# Residue replacements at the interface of a nanobody and a cupin domain-containing protein from Paenibacillus

Target, a cupin domain-containing protein from Paenibacillus (possibly one domain of it): MNFKLMDLRNHLNELKEVEKNAYYEFLKVSSMSVGLYKLNKGELDKQKPHTEDEVYFIIEGEASFQNGDTITQISKGDVLFVEAHKDHRFFNITEDLTTLVFFSPAEHANK

Starting nanobody (VHH): QVQLVESGGGLVQAGGSLRLSCAASGRASLILQNGWFRQAPGKEREFVAAIIGINGSTYYADSVKGRFTISRDNAKNTVYLQMNSLKPEDTAVYYCAALKGVTLEPDREEFYDYWGQGTQVTVSS

The predicted pose of the binder on its target:
Amino acid sequence: MNFKLMDLRNHLNELKEVEKNAYYEFLKVSSMSVGLYKLNKGELDKQKPHTEDEVYFIIEGEASFQNGDTITQISKGDVLFVEAHKDHRFFNITEDLTTLVFFSPAEHANK
Amino acid sequence: QVQLVESGGGLVQAGGSLRLSCAASGRASLILQNGWFRQAPGKEREFVAAIIGINGSTYYADSVKGRFTISRDNAKNTVYLQMNSLKPEDTAVYYCAALKGVTLEPDREEFYDYWGQGTQVTVSS
Repeated sequence: MNFKLMDLRNHLNELKEVEKNAYYEFLKVSSMSVGLYKLNKGELDKQKPHTEDEVYFIIEGEASFQNGDTITQISKGDVLFVEAHKDHRFFNITEDLTTLVFFSPAEHANK
Repeated sequence: QVQLVESGGGLVQAGGSLRLSCAASGRASLILQNGWFRQAPGKEREFVAAIIGINGSTYYADSVKGRFTISRDNAKNTVYLQMNSLKPEDTAVYYCAALKGVTLEPDREEFYDYWGQGTQVTVSS
């Protein structure tokens, strides 16, 4: 199964516009899930700690990133690892941010 | 924001055929995967078939392979289950399900976001 970034962007844009949802989970299996997360310039990141390990790949944008007690500057091409249960958020978003997000195991698989 | 309504159920003799329909309304354009599940009295709900809308890939439970065909009409936001060579064991309430993304574990009912109310299929001997 292959996905095209342009198609994923179109779906996420529809979700943000219609359902006010910043996150589009486009693939899930029991061992992992994958989604696209977008925050516009100046937008507040309201996410809460997750019970799963996660990886972000920064497709585009510029921001500060808080990972527990650590703050770093991030941009296109960066890879971010967040351990399960860690507080984290993007802030000071200076260019519209789009990230690819991997969860292992799948986010909310035991719903 | 998505509503699913099944239709086409009924009573049919063994060896007969039925076609179930599942019409999606609301924000249906976001649905990338559809599934059919069924539940017979006193049994757990079980997987029947699934289709991935973007590439047309189909999946079937072993018990229905060669007899049932899932298809999708994207213009009508409608999914069909063509059921041929029906057996008394196919008697169940059939549920349509939908997912905004894709799963490669289509038999995991917990991965589907939306569910219809069900339609009864009864196959007499």

## The site and the starting interface

Everything below, structures and outcomes alike, was computed by structure prediction, and nothing was measured. Residues are numbered sequentially along each chain. The baseline is the best design so far, and a variant's replacements were carried forward only when it was predicted to bind better.

The modelled site combined three surfaces of the target: a helical patch (His11, Glu14, Leu15, Val18, Glu19), a strand (Tyr24 to Val29, ending beside Ser30), and the N-terminal residues Met1 to Phe3. In the starting nanobody, CDR1 faced the helical patch, with Ser29 hydrogen-bonded to Glu14. CDR2 placed Ile52, Ile54 and Asn55 against Met1. CDR3 ran along the strand: Lys100 formed a salt bridge with Glu19, the backbone of Val102 hydrogen-bonded with the backbones of Phe26 and Lys28, Glu105 hydrogen-bonded to Ser30, and Phe111 covered Lys28 and Val29.

## Ile54Thr, Gly101Lys and Asp113Ala

The first variant changed CDR2 and CDR3. In the baseline, Ile54 packed against the target's Met1 and Phe3, Gly101 lay loosely beside Tyr24, Glu25 and Phe26, and Asp113 made slight contact with Lys28. The variant was predicted to bind much worse, and no trustworthy placement emerged from which to read new contacts. Threonine is smaller and more polar than isoleucine, so it may have suited Met1 and Phe3 poorly, but the three effects cannot be separated.

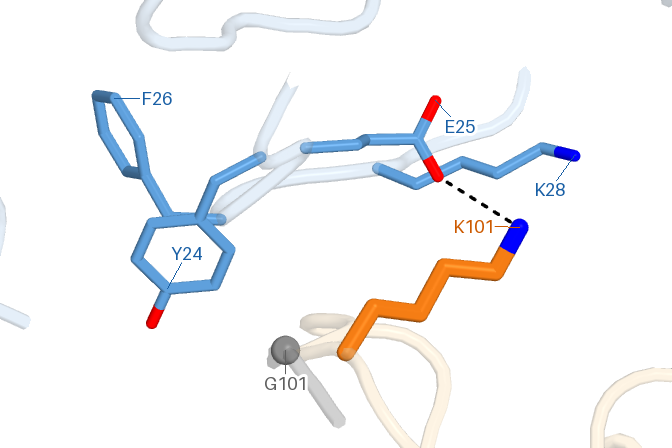
Gly101Lys, with the old residue in gray, the new one in orange and the target's Tyr24, Glu25, Phe26 and Lys28 in blue. The close-ups each come from a single predicted structure, whose polar contacts are dashed; the discussion ignores those that don't recur across predictions.

## Asn55Asp, Glu110Asp and Phe111Asn

Here Asn55 had packed on the target's Met1 and Phe111 on Lys28 and Val29, while Glu110 had no steady contact. Much worse predicted binding followed, again without a reliable pose. One plausible contributor was the loss of the aromatic ring at 111, since asparagine is small and polar.

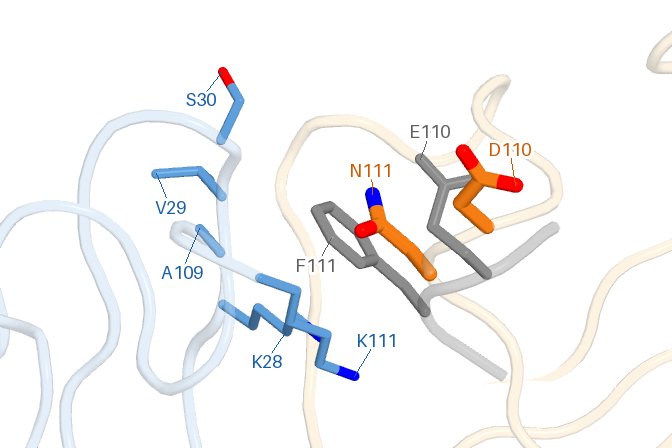
Phe111Asn and Glu110Asp, near the target's Lys28, Val29 and Ser30.

## Leu99Gln, Gly101Ile and Leu104Trp

All three positions were in CDR3 and touched the target lightly: Leu99 at Lys28, Gly101 at Tyr24 to Phe26, and Leu104 at Met1, Leu27, Lys28 and Val29. This variant, too, was predicted to bind much worse, and its interface could not be modelled with confidence. The added bulk at 101 and 104 may have crowded the loop against the strand.

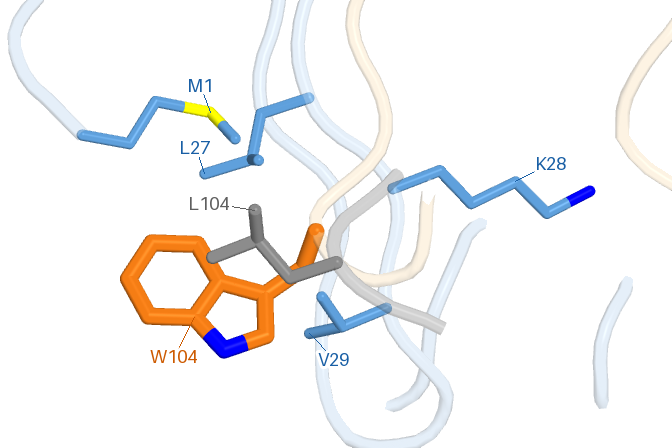
Leu104Trp, near the target's Met1, Leu27, Lys28 and Val29.

## Glu110Asp and Phe111Tyr

Phe111 packed on the target's Lys28 and Val29, and Glu110 still had no steady partner. With both replaced, the variant was predicted to bind about as well as the baseline, which was therefore kept. Tyr111 held the same packing and its side chain added a hydrogen bond to the backbone of Ser30, while Asp110 touched nothing steadily. Tyrosine probably served because it keeps the aromatic ring; the extra hydrogen bond brought no predicted gain.

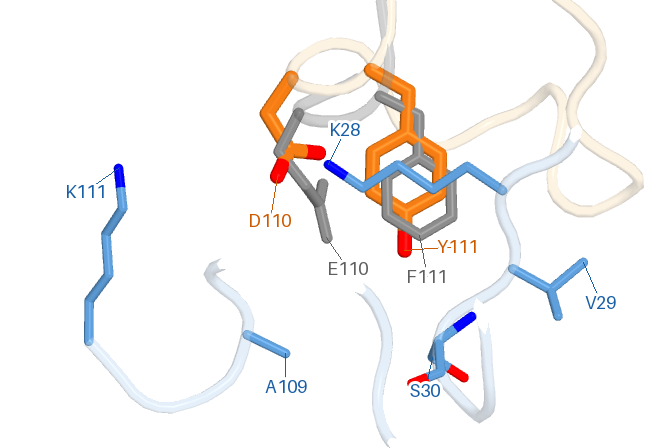
Phe111Tyr and Glu110Asp, near the target's Lys28, Val29 and Ser30.

## Leu30Ile, Gly101Arg and Asp113Thr

Leu30, in CDR1, packed on Glu14 and Leu15 of the target's helical patch. Gly101 and Asp113 made only light contact with the strand. The prediction was for much weaker binding, with the nanobody not confidently placed. Arginine is far larger than glycine and may not have fitted at 101, though the other two changes could have contributed.

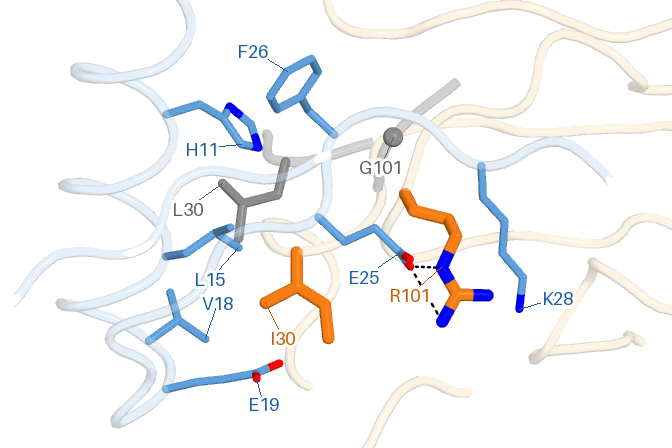
Gly101Arg and Leu30Ile, near target residues that include Leu15, Glu19, Phe26 and Lys28.

## Leu30Met, Thr103Tyr and Arg108Asp

Leu30 again covered the target's Glu14 and Leu15. The side chain of Thr103 hydrogen-bonded to the backbone of Lys28 and packed on that residue, and Arg108 grazed Ser30. Predicted binding was much worse, and no dependable contacts could be described. Tyrosine is much bulkier than threonine, which may have disturbed the close approach at 103.

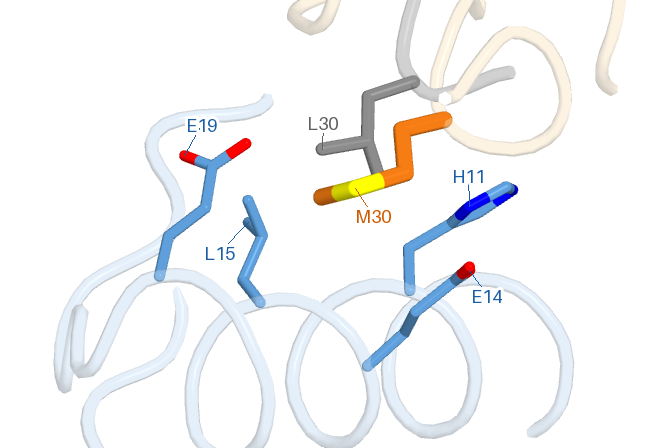
Leu30Met, near the target's His11, Glu14, Leu15 and Glu19.

## Val102Ile and Phe111Leu

Val102 packed on the target's Phe3 while its backbone paired with Phe26 and Lys28; Phe111 lay on Lys28 and Val29. Conservative as both replacements look, the variant was predicted to bind much worse, and its pose was unreliable. Leucine is hydrophobic but not aromatic, so the lost ring is one possible reason. The added bulk of isoleucine is another, and nothing here separates them.

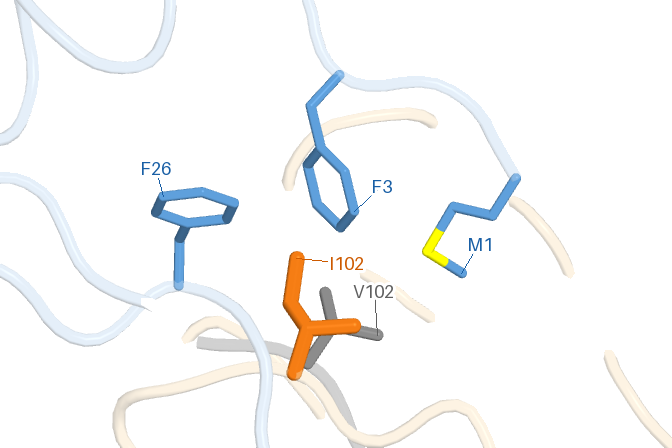
Val102Ile, near the target's Met1, Phe3 and Phe26.

## Ser29His, Arg108Ile and Glu110Ser

Ser29 hydrogen-bonded to the target's Glu14, Arg108 only grazed Ser30, and Glu110 had no steady contact. This variant was predicted to bind better than the baseline, and all three replacements were carried forward. His29 kept the hydrogen bond and also packed on Glu14, as its larger side chain would allow. Ile108 and Ser110 changed no direct contact. Leu30 gained His11 but lost Glu14, and Gln1 lost its packing on Glu19. The shares of the three replacements remain unknown.

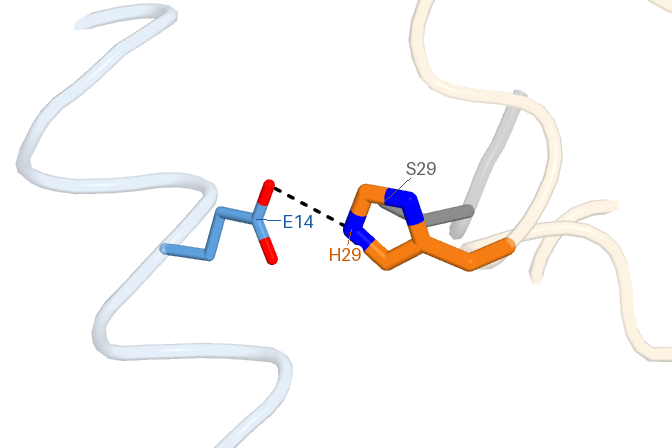
Ser29His, near the target's Glu14.

## Arg27Tyr and Glu105Gly

In the new baseline, Arg27 formed a salt bridge with the target's Glu14 and packed on Val18. Glu105 packed on Val29 and Ser30 and hydrogen-bonded to both the backbone and the side chain of Ser30. Replacing the two gave much worse predicted binding and no credible pose. Glycine has no side chain with which to make the Ser30 hydrogen bonds, a likely part of the loss.

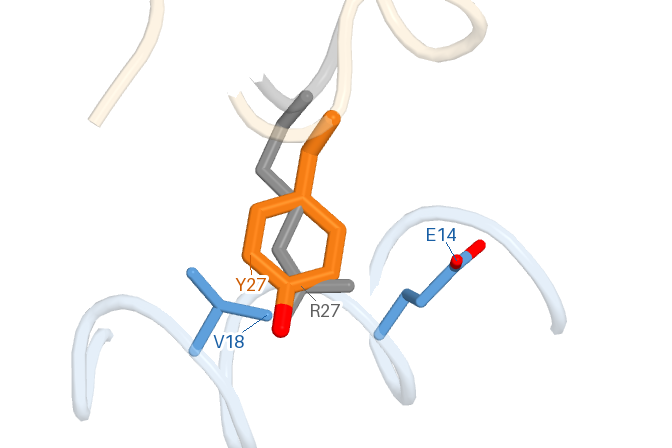
Arg27Tyr, near the target's Glu14 and Val18.

## His29Tyr, Gly101Tyr and Leu104Val

His29 bonded to and packed on the target's Glu14, Gly101 sat lightly by Tyr24 to Phe26, and Leu104 now packed on Val29. The variant was expected to bind much worse, and its new contacts could not be trusted. Tyrosine put a large ring where glycine had left room, which may have been costly, but the other changes are not excluded.

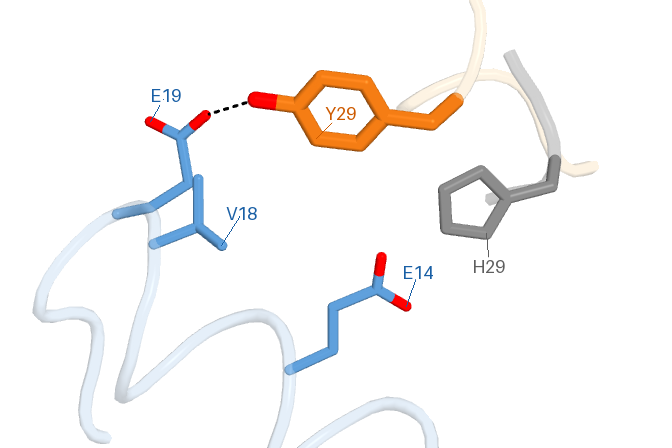
His29Tyr, near the target's Glu14, Val18 and Glu19.

## His29Tyr, Val102Met and Glu105Lys

The same CDR1 replacement was now joined by two in CDR3. Val102 packed on the target's Phe3 and paired with the strand through its backbone, and Glu105 held Ser30. Again the variant was predicted to bind much worse, with no settled interface. Lysine reversed the charge at 105 and probably could not reproduce glutamate's hydrogen bonding to Ser30.

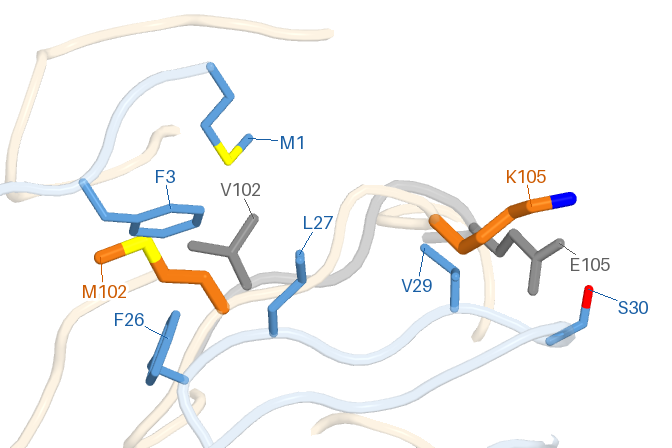
Val102Met and Glu105Lys, near target residues that include Phe3, Phe26, Val29 and Ser30.

## Arg27Thr, Asn55Asp and Lys100Arg

Arg27 had its salt bridge with the target's Glu14, Asn55 brushed Met1, and Lys100 paired with Glu19 while its backbone hydrogen-bonded to Tyr24. Together the replacements were predicted to improve binding, and all three joined the baseline. Arg100 kept both interactions and added packing on Leu15, consistent with a larger side chain of the same charge. Thr27 exchanged the salt bridge for a hydrogen bond to Glu19, and Asp55 still only brushed Met1. Leu30 regained Glu14 and Leu15, and Gln1 gained a backbone hydrogen bond to Glu19. No single replacement can be credited.

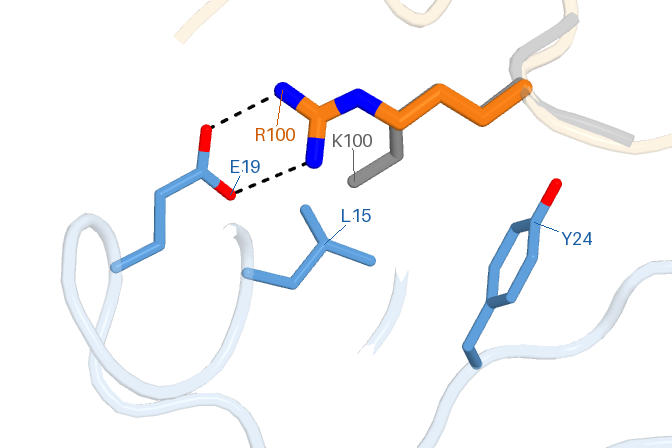
Lys100Arg, near the target's Leu15, Glu19 and Tyr24.

## Leu30Phe, Gly101Phe and Phe111Tyr

Leu30 now packed on the target's His11, Glu14 and Leu15, Gly101 remained lightly placed, and Phe111 covered Lys28 and Val29. The variant was predicted to bind much worse, although this time its contacts could be read. Phe101 packed on Phe26 and Lys28, but Phe30 lost His11, Tyr111 lost Val29, Arg100 lost Leu15, and the hydrogen bonds of Gln1 and Thr27 to Glu19 disappeared. The bulky new side chains may have displaced the nanobody from the helical patch.

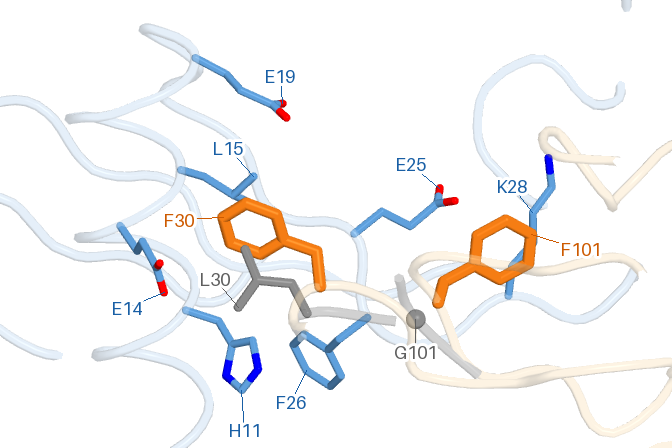
Leu30Phe and Gly101Phe, near target residues that include His11, Leu15, Phe26 and Lys28.

## Leu30Ser, Ile52Phe and Glu105Asn

Leu30 filled the helical patch, Ile52 packed on the target's Met1, and Glu105 held Ser30. Much worse binding was predicted, with no convincing pose. Serine is small and polar, so it could not supply the hydrophobic surface that leucine offered Leu15; the other two changes may also have hurt.

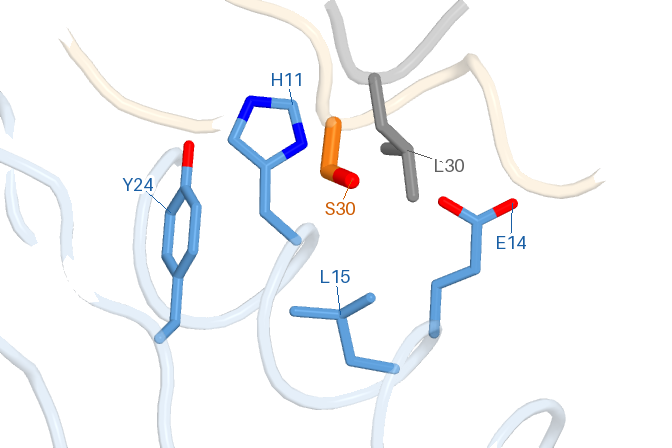
Leu30Ser, near the target's His11, Glu14, Leu15 and Tyr24.

## Gly53Leu and Arg100Lys

Gly53, in CDR2, had no steady contact. Arg100 packed on the target's Leu15, paired with Glu19 and hydrogen-bonded through its backbone to Tyr24. The variant was predicted to bind better, and both replacements were carried forward, returning position 100 to its original lysine. Lys100 made every contact Arg100 had made, and Leu53 touched nothing steadily, so the listed contacts do not explain the gain.

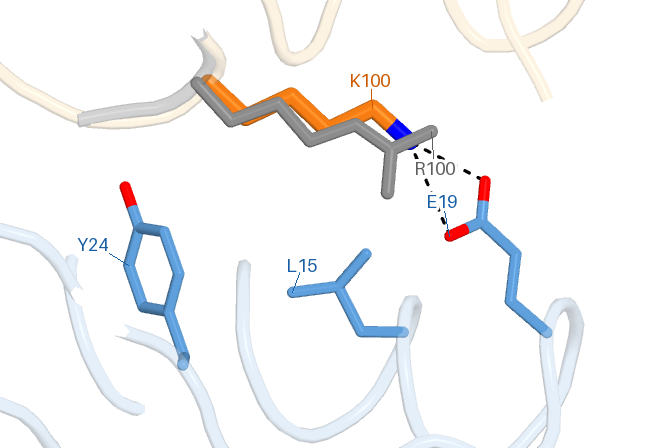
Arg100Lys, near the target's Leu15, Glu19 and Tyr24.

## Ile54Leu, Asp55Thr and Phe111Glu

Ile54 packed on the target's Met1 and Phe3, Asp55 brushed Met1, and Phe111 lay over Lys28 and Val29. The prediction turned much worse, and the pose was lost. Glutamate brought a charge and no ring to a position that had packed on Val29, a probable but unisolated cause.

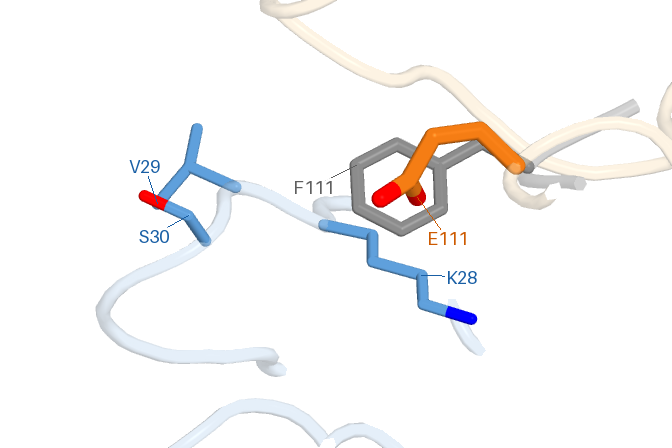
Phe111Glu, near the target's Lys28, Val29 and Ser30.

## His29Tyr, Gly101His and Phe111His

The baseline contacts were His29 with the target's Glu14, Gly101 lightly with Tyr24 to Phe26, and Phe111 with Lys28 and Val29. The variant was predicted to bind much worse. Tyr29 preserved both contacts with Glu14, His101 packed on Phe26, and Val102 gained Leu27, yet His111 merely grazed Ser30. Histidine is smaller and more polar than phenylalanine, so the lost packing at 111 is a reasonable suspect.

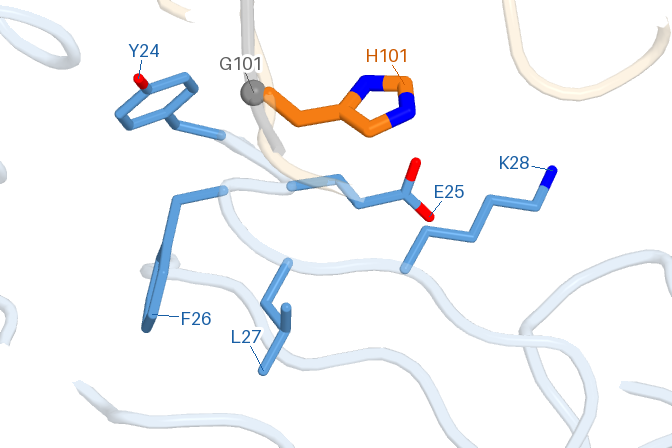
Gly101His, near the target's Tyr24, Glu25, Phe26, Leu27 and Lys28.

## Gly101Asn and Thr103Leu

Gly101 still made only light contact, and the side chain of Thr103 hydrogen-bonded to the backbone of the target's Lys28. This pair, too, was predicted to bind much worse. Asn101 gained a hydrogen bond to Glu25 and packed on Phe26, but Leu103, whose side chain cannot hydrogen-bond, only packed on Lys28. The backbone bond from Lys100 to Tyr24 was also lost, as was packing on Glu14 and Ser30. The new contacts evidently did not compensate in the prediction.

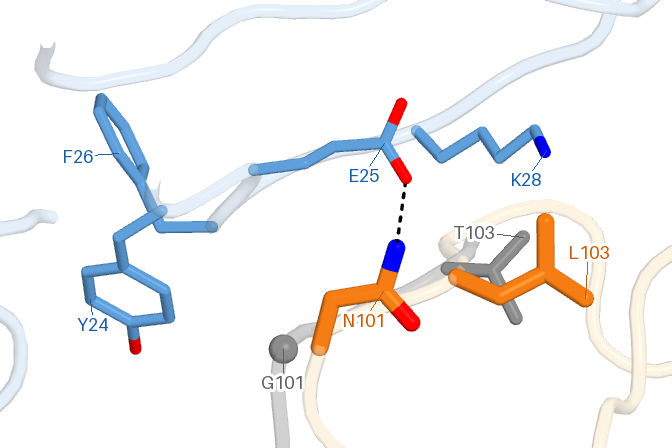
Gly101Asn and Thr103Leu, near the target's Tyr24, Glu25, Phe26 and Lys28.

## The final design

The best design was the baseline set by Gly53Leu and Arg100Lys. It differed from the start by Arg27Thr, Ser29His, Gly53Leu, Asn55Asp, Arg108Ile and Glu110Ser, and was predicted to bind much better than the start, through an interface modelled with moderate confidence.

Final nanobody: QVQLVESGGGLVQAGGSLRLSCAASGTAHLILQNGWFRQAPGKEREFVAAIILIDGSTYYADSVKGRFTISRDNAKNTVYLQMNSLKPEDTAVYYCAALKGVTLEPDIESFYDYWGQGTQVTVSS

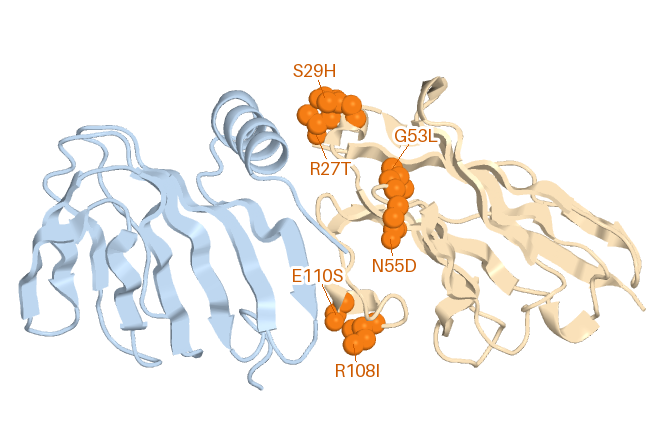
The whole final complex, with the target in pale blue, the nanobody in pale orange and the side chains that differ from the start as orange spheres.

## What this target wants from a binder

The predictions favor a CDR3 that lies closely along the target's strand. Position 100 wants a positive charge for Glu19, and lysine and arginine both served. Position 101 is best left as glycine: seven different side chains there all came with much worse predictions, though never alone. Val102 and Thr103 are also best kept, one for packing on Phe3 and pairing with the strand, the other for its hydrogen bond to Lys28. Position 105 favors glutamate, which holds Ser30; glycine, lysine and asparagine all appeared in much worse variants.

Position 111 favors an aromatic ring over Lys28 and Val29. Tyrosine matched phenylalanine in one variant but failed beside two added phenylalanines, while asparagine, leucine, glutamate and histidine all accompanied large losses.

At the helical patch, the predictions favor leucine at 30 and a side chain at 29 that can hydrogen-bond to Glu14. Histidine at 29 was part of a gain; tyrosine never was, even where it kept the contacts. In CDR2, Ile52 and Ile54 supply hydrophobic packing for Met1 and Phe3, and no replacement tried there helped.

Positions with little or no contact, such as 53, 108 and 110, tolerated some change, and replacements there were part of predicted gains that contacts alone do not explain. Most variants combined several replacements, so these preferences are inferences, best tested one residue at a time.